# Reading a Helical Groove: Lessons in Binder Design

One methionine sits in the middle of this site, and four side chains of the starting binder crowd around it. What does such a greasy spot ask of a partner, and what do the charged and polar residues around it ask? The target is a transglycosylase SLT domain-containing protein from the PVC group; domains of this family typically cut the sugar strands of bacterial cell walls.

Target sequence: MKQYKGYLEKYSALYRLDWLALAAQAYQESRFDHSLKSPAGAIGIMQLLPQTAAGSPIFISDIRSPENNIRAGAKYMAYLQESCFNDVDLPPEIRWDFTLAAYNMDPGRFAQLRTKARSMGMDPNKWFDNMEFVALKHVGMEPVRYVGNINKYYIAYRMAIDNLQREQEGIDHMRQAITNKP

Starting binder, the first running best: MFEPISKFIEKALEELEKDPNNPLAFILLLLVIMRLMDESEDPPDYFRLERYMRRLYRDYRRHFGGHHHRFFRR

The methionine is the target's Met159, touched by the binder's Phe26, Ile27, Leu30 and Tyr60. Two binder helices and a C-terminal tail cover the site. All structures and outcomes here are computed, not measured, so experiments may tell a different story.

## Round 1

What happens when the binder takes p.Ser40Asn + p.Phe47Leu + p.Arg51Ala + p.Arg70Asp, two changes in loops and two in helix 3?

Prediction: binding is much weaker, and the running best stays. Before the change, Arg51 forms a salt bridge with the target's Asp129, Phe47 covers Phe133 and Leu136, and Arg70 reaches Trp96, Tyr154 and Asn151. Afterwards the model finds no reliable placement for the binder. Losing the positive charge opposite Asp129 may contribute, though four mutations share the result.

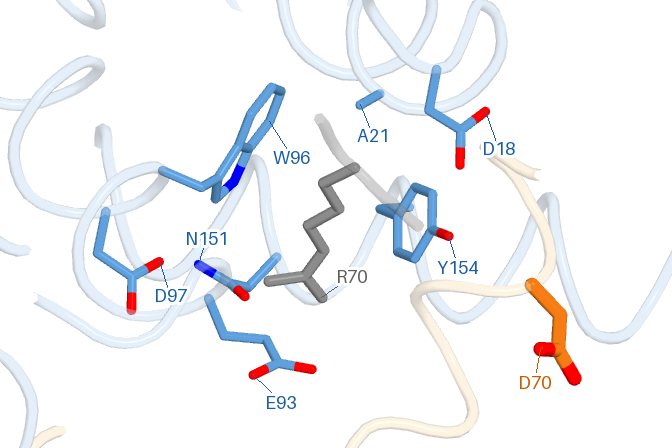
Close-up of p.Arg70Asp laid onto the earlier pose, with the old side chain gray, the new one orange, and target residues including Asp18, Trp96 and Asn151 blue. Here and below, any dashes link polar atoms that lie close in one sampled model; the discussion ignores those that don't recur across predictions.

## Round 2

Now consider p.Glu41Met + p.Pro43His + p.Phe47Trp + p.Arg70Glu. Does a larger aromatic at position 47 suit the site in this company?

Prediction: the design is far less likely to bind, by the model, so none of these mutations is kept. In the running best, Phe47 lies against the target's Glu132, Phe133, Leu136 and Val144, while Pro43 touches Leu136 and Met141. The new version has no dependable pose to compare. Tryptophan is bulkier than phenylalanine and may not fit, but the set cannot single it out.

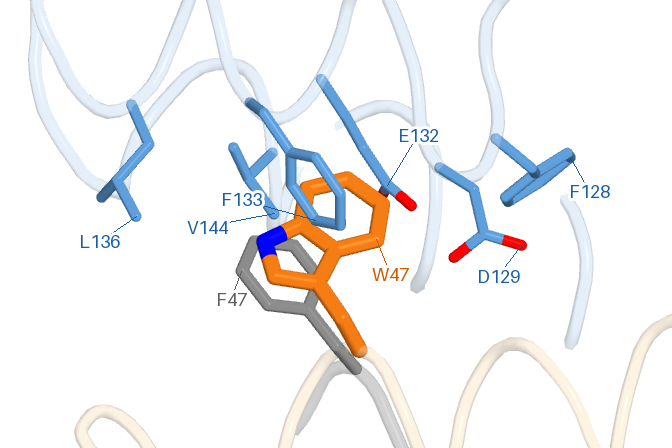
Close-up of p.Phe47Trp laid onto the earlier pose, near the target's Phe133, Leu136 and Val144.

## Round 3

How much does one hydroxyl matter? The set is p.Tyr46Phe + p.Arg51Pro + p.Arg70Ser + p.Arg73Tyr.

Prediction: these mutations strongly diminish binding, and the running best is unchanged. Tyr46 starts out against the target's Met141, Val144 and Arg145, with its side chain hydrogen-bonded to Asn149. The model cannot place the mutant with confidence, so the fate of those contacts is unknown. A likely contributor is Pro51, since proline tends to disrupt a helix, and this one is in helix 3.

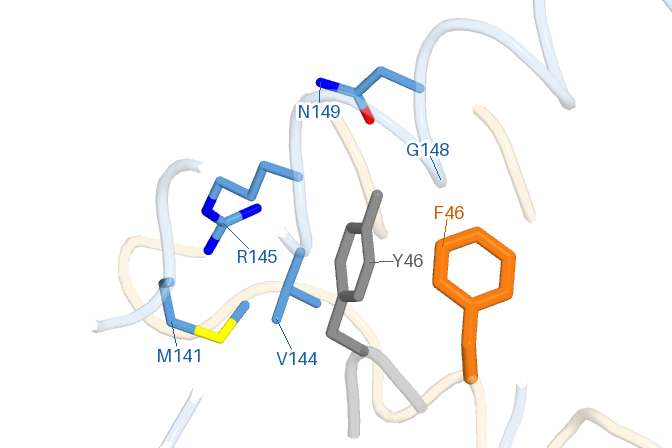
Close-up of p.Tyr46Phe laid onto the earlier pose, near the target's Met141, Arg145 and Asn149.

## Round 4

What if helix 3 gains one positive charge and loses a negative one? Try p.Leu24Met + p.Phe47Tyr + p.Glu50Asn + p.Met53Arg.

Prediction: the mutations are expected to weaken binding severely, and they are dropped. Met53 originally rests on the target's Asn151, Lys152 and Ile155; Glu50 touches Phe128 but sits near the like-charged Glu132. No trustworthy interface replaces this one. Arg53 would bring a positive charge towards Lys152, a plausible source of trouble.

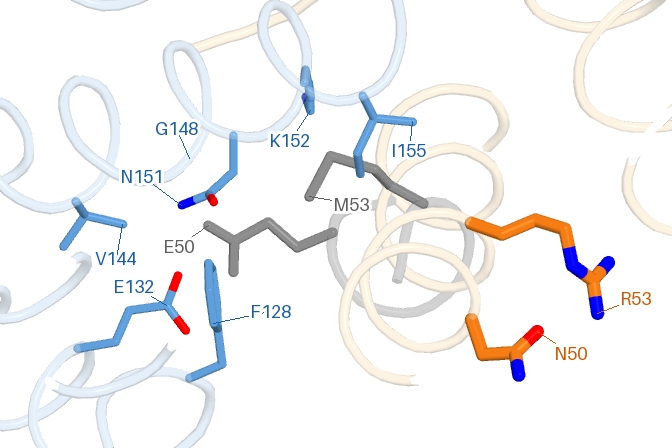
Close-up of p.Met53Arg and p.Glu50Asn, near the target's Phe128, Glu132, Lys152 and Ile155.

## Round 5

Position 46 returns with different partners: p.Tyr46Phe + p.Glu50Ser + p.His68Asn + p.Arg73Tyr. What now?

Prediction: binding is weaker, though less drastically, and the running best stays. This time there is a pose to read. Phe46 keeps the target's Met141, Val144 and Arg145 and adds Gly148, but the hydrogen bonds to Asn149 are gone. Ser50 hardly meets Phe128, and Asn68 hardly meets Arg158. The smaller side chains at 50 and 68 probably cover less of the target.

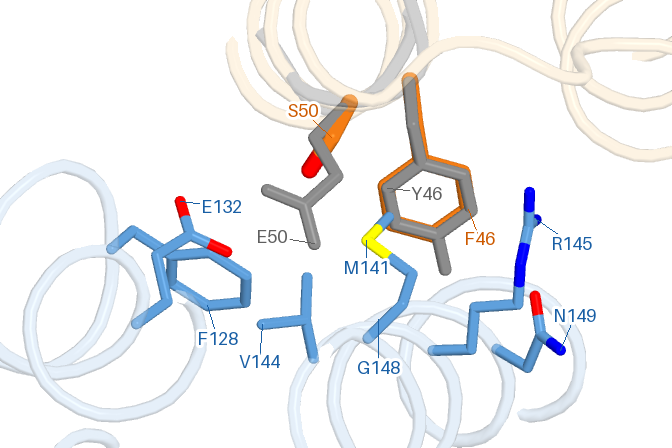
Close-up of p.Tyr46Phe and p.Glu50Ser, near the target's Phe128, Glu132, Met141 and Asn149.

## Round 6

Can a small polar residue stand in for a large aromatic? The mutations are p.Met34Gln + p.Tyr46Thr + p.Met53Leu + p.Tyr60Trp.

Prediction: the model makes this design much less likely to bind, and nothing is carried forward. Met34 had touched the target's Lys152, Tyr153 and Ala156, and Tyr60 had paired contact with Met159 with hydrogen bonds to Asp162 and Arg166. The new pose is too uncertain to interpret. Thr46 is far smaller than tyrosine and likely leaves surface near Met141 and Val144 uncovered.

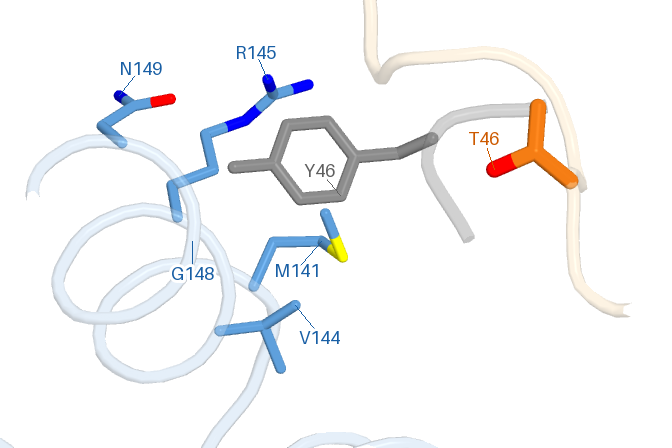
Close-up of p.Tyr46Thr laid onto the earlier pose, near the target's Met141, Val144 and Asn149.

## Round 7

Next come p.Ile27Leu + p.Arg35Glu + p.Ser40Val + p.Gly65Arg. What does a new arginine do near the end of helix 3?

Prediction: binding is stronger, and all four mutations enter the running best. Leu27 keeps the target's Met159 and exchanges Asn163 for Ala160. Val40 keeps its backbone hydrogen bond to Arg145, and position 35 touches nothing steadily in either version. Arg65 is newly engaged: it forms a salt bridge with Asp162, although it also lies close to the like-charged Arg158. That added charge pairing may help, even as Tyr46 loses its hydrogen bonds to Asn149.

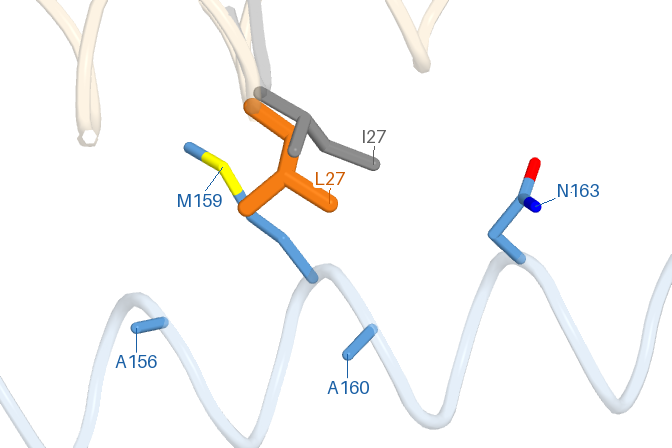
Close-up of p.Ile27Leu, near the target's Ala156, Met159, Ala160 and Asn163.

## Round 8

With that design as the base, what follows from p.Glu50Lys + p.Met53Ile + p.Tyr57Asn + p.Tyr60Trp, all along helix 3?

Prediction: this set is expected to weaken binding greatly, and the running best holds. Tyr57 had covered the target's Ile155, and Tyr60 had joined Met159, Asp162 and Arg166. Neither arrangement can be traced afterwards, because the model has no settled pose. Asn57 is smaller and more polar, probably a poorer match for Ile155.

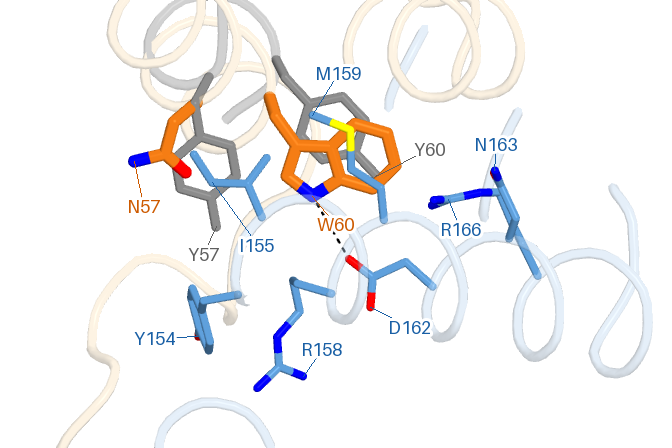
Close-up of p.Tyr60Trp and p.Tyr57Asn, near the target's Ile155, Met159, Asp162 and Arg166.

## Round 9

Is a flexible methionine a fair substitute for a ring? The set is p.Phe26Met + p.Phe47Met + p.Arg65Phe + p.Arg74Lys.

Prediction: the mutations diminish binding, so they are set aside. The binder shifts on the target. Met26 no longer holds Met159, and Met47 keeps Glu132, Phe133 and Val144 but loses Leu136. Phe65 still touches Asp162 without the salt bridge. An uncharged ring cannot replace that charge pairing, which may account for part of the loss.

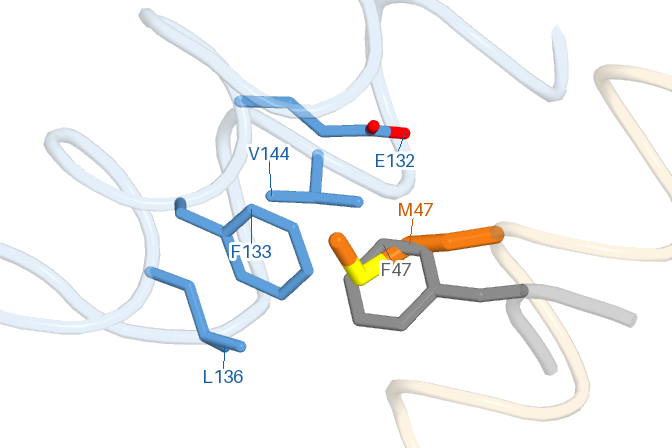
Close-up of p.Phe47Met, near the target's Glu132, Phe133, Leu136 and Val144.

## Round 10

What if one side chain in helix 2 shrinks while the tail changes too? Take p.Asp19Asn + p.Met34Ala + p.Phe71Met + p.Phe72Tyr.

Prediction: the model now rates the design more likely to bind, and all four mutations join the running best. Ala34 keeps its backbone hydrogen bond to the target's Lys152 but gives up Tyr153 and Ala156. Tyr72 stays on Trp96 and exchanges Pro92 for Glu93. Met71 makes only glancing contact, and Asn19 none that lasts. These contacts do not explain the gain.

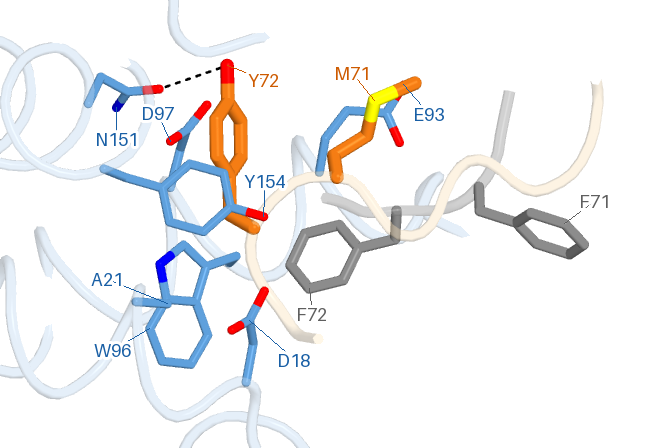
Close-up of p.Phe72Tyr and p.Phe71Met, with the old binder laid onto the new pose, near the target's Asp18, Glu93 and Trp96.

## Round 11

Could position 46 use a still larger ring? The mutations are p.Tyr46Trp + p.Arg65Ala + p.Tyr72Met + p.Arg74Tyr.

Prediction: binding is much weaker, and the running best remains. Trp46 actually keeps the target's Met141, Val144 and Arg145 and adds Gly148. Elsewhere the binder shifts: Ala65 loses Arg158 and the salt bridge with Asp162, and Met72 only grazes Glu93. Removing the charge at 65 is a probable cost, but not a proven sole cause.

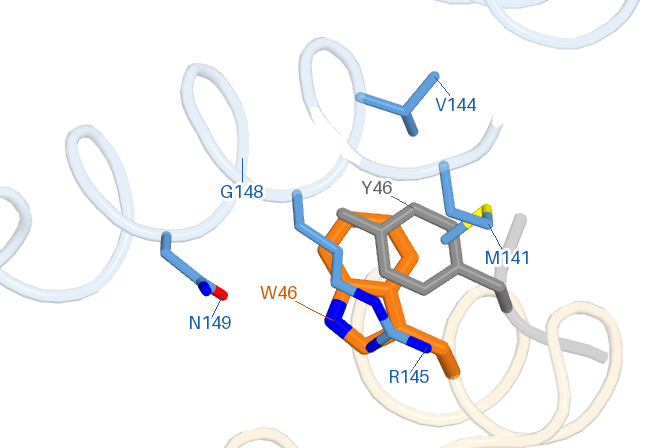
Close-up of p.Tyr46Trp, near the target's Met141, Val144, Arg145 and Gly148.

## Round 12

What does a charge do in the middle of helix 2? Here are p.Leu24Glu + p.Leu30Arg + p.Met71Leu + p.Tyr72Val.

Prediction: this combination sharply weakens binding, and it is not adopted. Leu30 had nestled against the target's Ile155, Ala156 and Met159, while Tyr72 covered Glu93 and Trp96. The mutant yields no pose worth reading in detail. Arg30 would set a charge against a greasy patch, which is likely unfavorable.

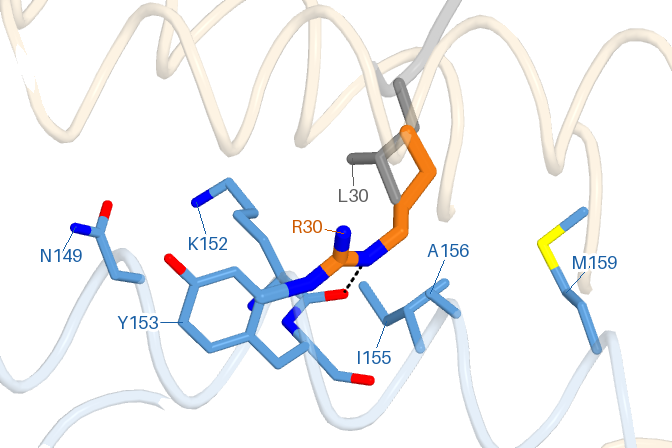
Close-up of p.Leu30Arg, near the target's Ile155, Ala156 and Met159.

## Round 13

Suppose the same region is trimmed instead: p.Leu27Met + p.Leu30Ala + p.Glu41Asp + p.Phe47Leu. Which way does it go?

Prediction: binding is essentially unchanged, so the running best stays as it is. Ala30 retains only Met159 of its former target contacts, and Leu47 retains Glu132 and Phe133 but not Leu136 or Val144. Met27 keeps Met159 and Ala160. Meanwhile Tyr46 regains its side-chain hydrogen bonds to Asn149, which may offset some of the lost contact.

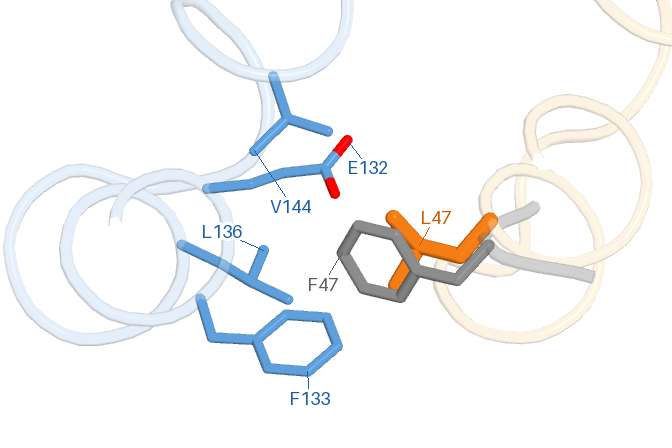
Close-up of p.Phe47Leu, near the target's Glu132, Phe133, Leu136 and Val144.

## Round 14

How do aliphatic side chains fare across both helices? Consider p.Phe26Leu + p.Tyr46Leu + p.Met53Leu + p.Tyr72Phe.

Prediction: the design is much less likely to bind, by the model, and all four mutations are left out. Phe26 had touched the target's Met159, Tyr46 had covered Met141, Val144 and Arg145, and Met53 had reached Asn151, Lys152 and Ile155. Where they go now is unclear. Leu46 lacks both the ring and the hydroxyl of tyrosine, a plausible handicap.

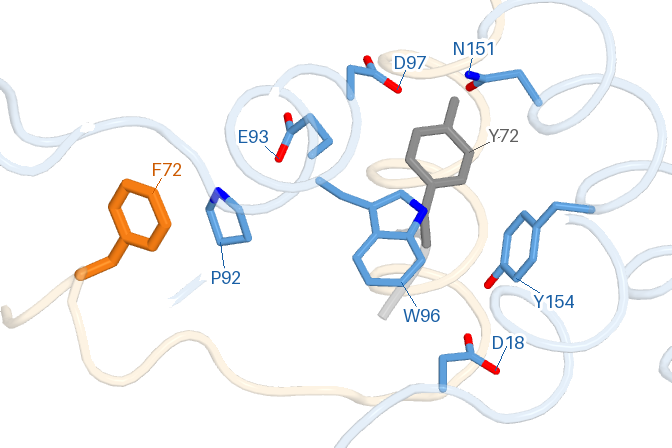
Close-up of p.Tyr72Phe laid onto the earlier pose, near the target's Pro92, Glu93 and Trp96.

## Round 15

What if position 27 goes back to isoleucine amid new polar residues? The set is p.Leu27Ile + p.Pro43Asn + p.Tyr72Arg + p.Arg73Gln.

Prediction: these mutations greatly diminish binding, and the running best survives. Leu27 had met the target's Ala156, Met159 and Ala160, and Pro43 had met Leu136 and Met141. No confident arrangement succeeds them. Asn43 is more polar than proline and probably suits those two greasy neighbors less well.

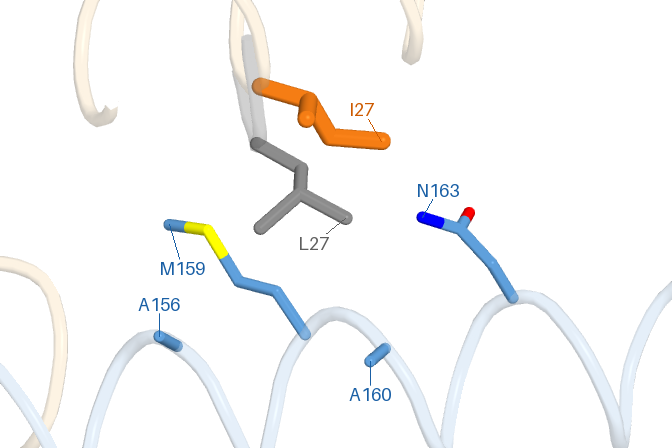
Close-up of p.Leu27Ile laid onto the earlier pose, near the target's Ala156, Met159 and Ala160.

## Round 16

Finally, p.Leu30Met + p.Ala34Gly + p.Met53His + p.Tyr72Gly. How much side chain can the binder spare?

Prediction: binding is weaker, and the running best stands. Met30 loses the target's Ala156, His53 loses Asn151, and Gly34 keeps only its backbone hydrogen bond to Lys152. Gly72 drops Glu93 and Trp96, grazing Pro92 instead. With no side chain, glycine cannot cover Trp96, a likely part of the cost.

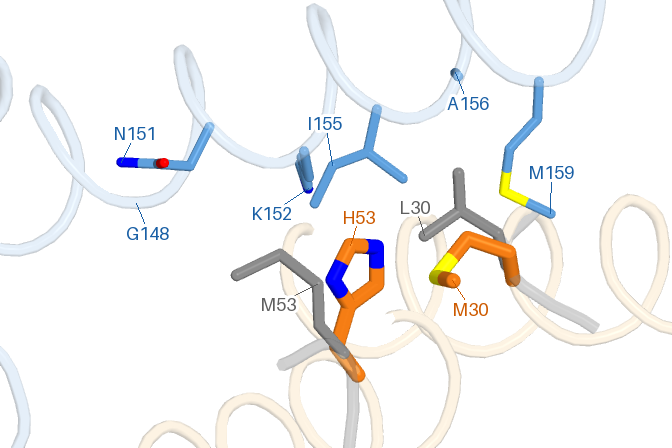
Close-up of p.Leu30Met and p.Met53His, near the target's Asn151, Lys152, Ile155 and Met159.

## What this target wants

The overall best is the design from Round 10, carrying the mutations of Rounds 7 and 10. Its binding is predicted to be stronger than the starting design's.

Final binder: MFEPISKFIEKALEELEKNPNNPLAFLLLLLVIAELMDEVEDPPDYFRLERYMRRLYRDYRRHFRGHHHRMYRR

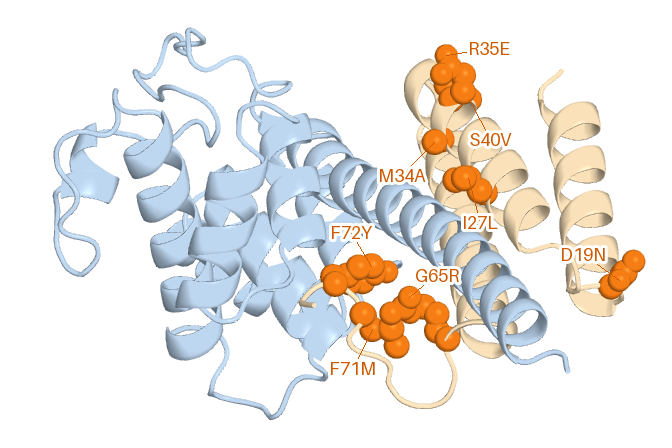
The whole final complex, with the target pale blue, the binder pale orange, and side chains that differ from the start shown as orange spheres.

The predictions favor greasy side chains at binder positions 26, 27 and 30, facing the target's Met159 and its neighbors. Leucine or methionine at 27 and even alanine at 30 can be tolerated in some company; a charge at 30 looks risky. At 34, small alanine is acceptable.

On helix 3, tyrosine at 46 is the safest choice: phenylalanine, threonine, tryptophan and leucine all appear only in weaker sets. Its hydrogen bonds to Asn149 seem optional, since the best design lacks them. Phenylalanine at 47 suits the Phe133 and Leu136 surface, with leucine tolerated once. Keep methionine at 53, proline at 43, and tyrosine at 57 and 60.

For charge, the predictions favor arginine at 51 facing Asp129 and at 65 facing Asp162. In the tail, keep arginine at 70 and an aromatic at 72 over Trp96. Avoid proline within helix 3 and polar swaps on greasy surface. Because mutations always came in groups, these are leanings, not isolated effects.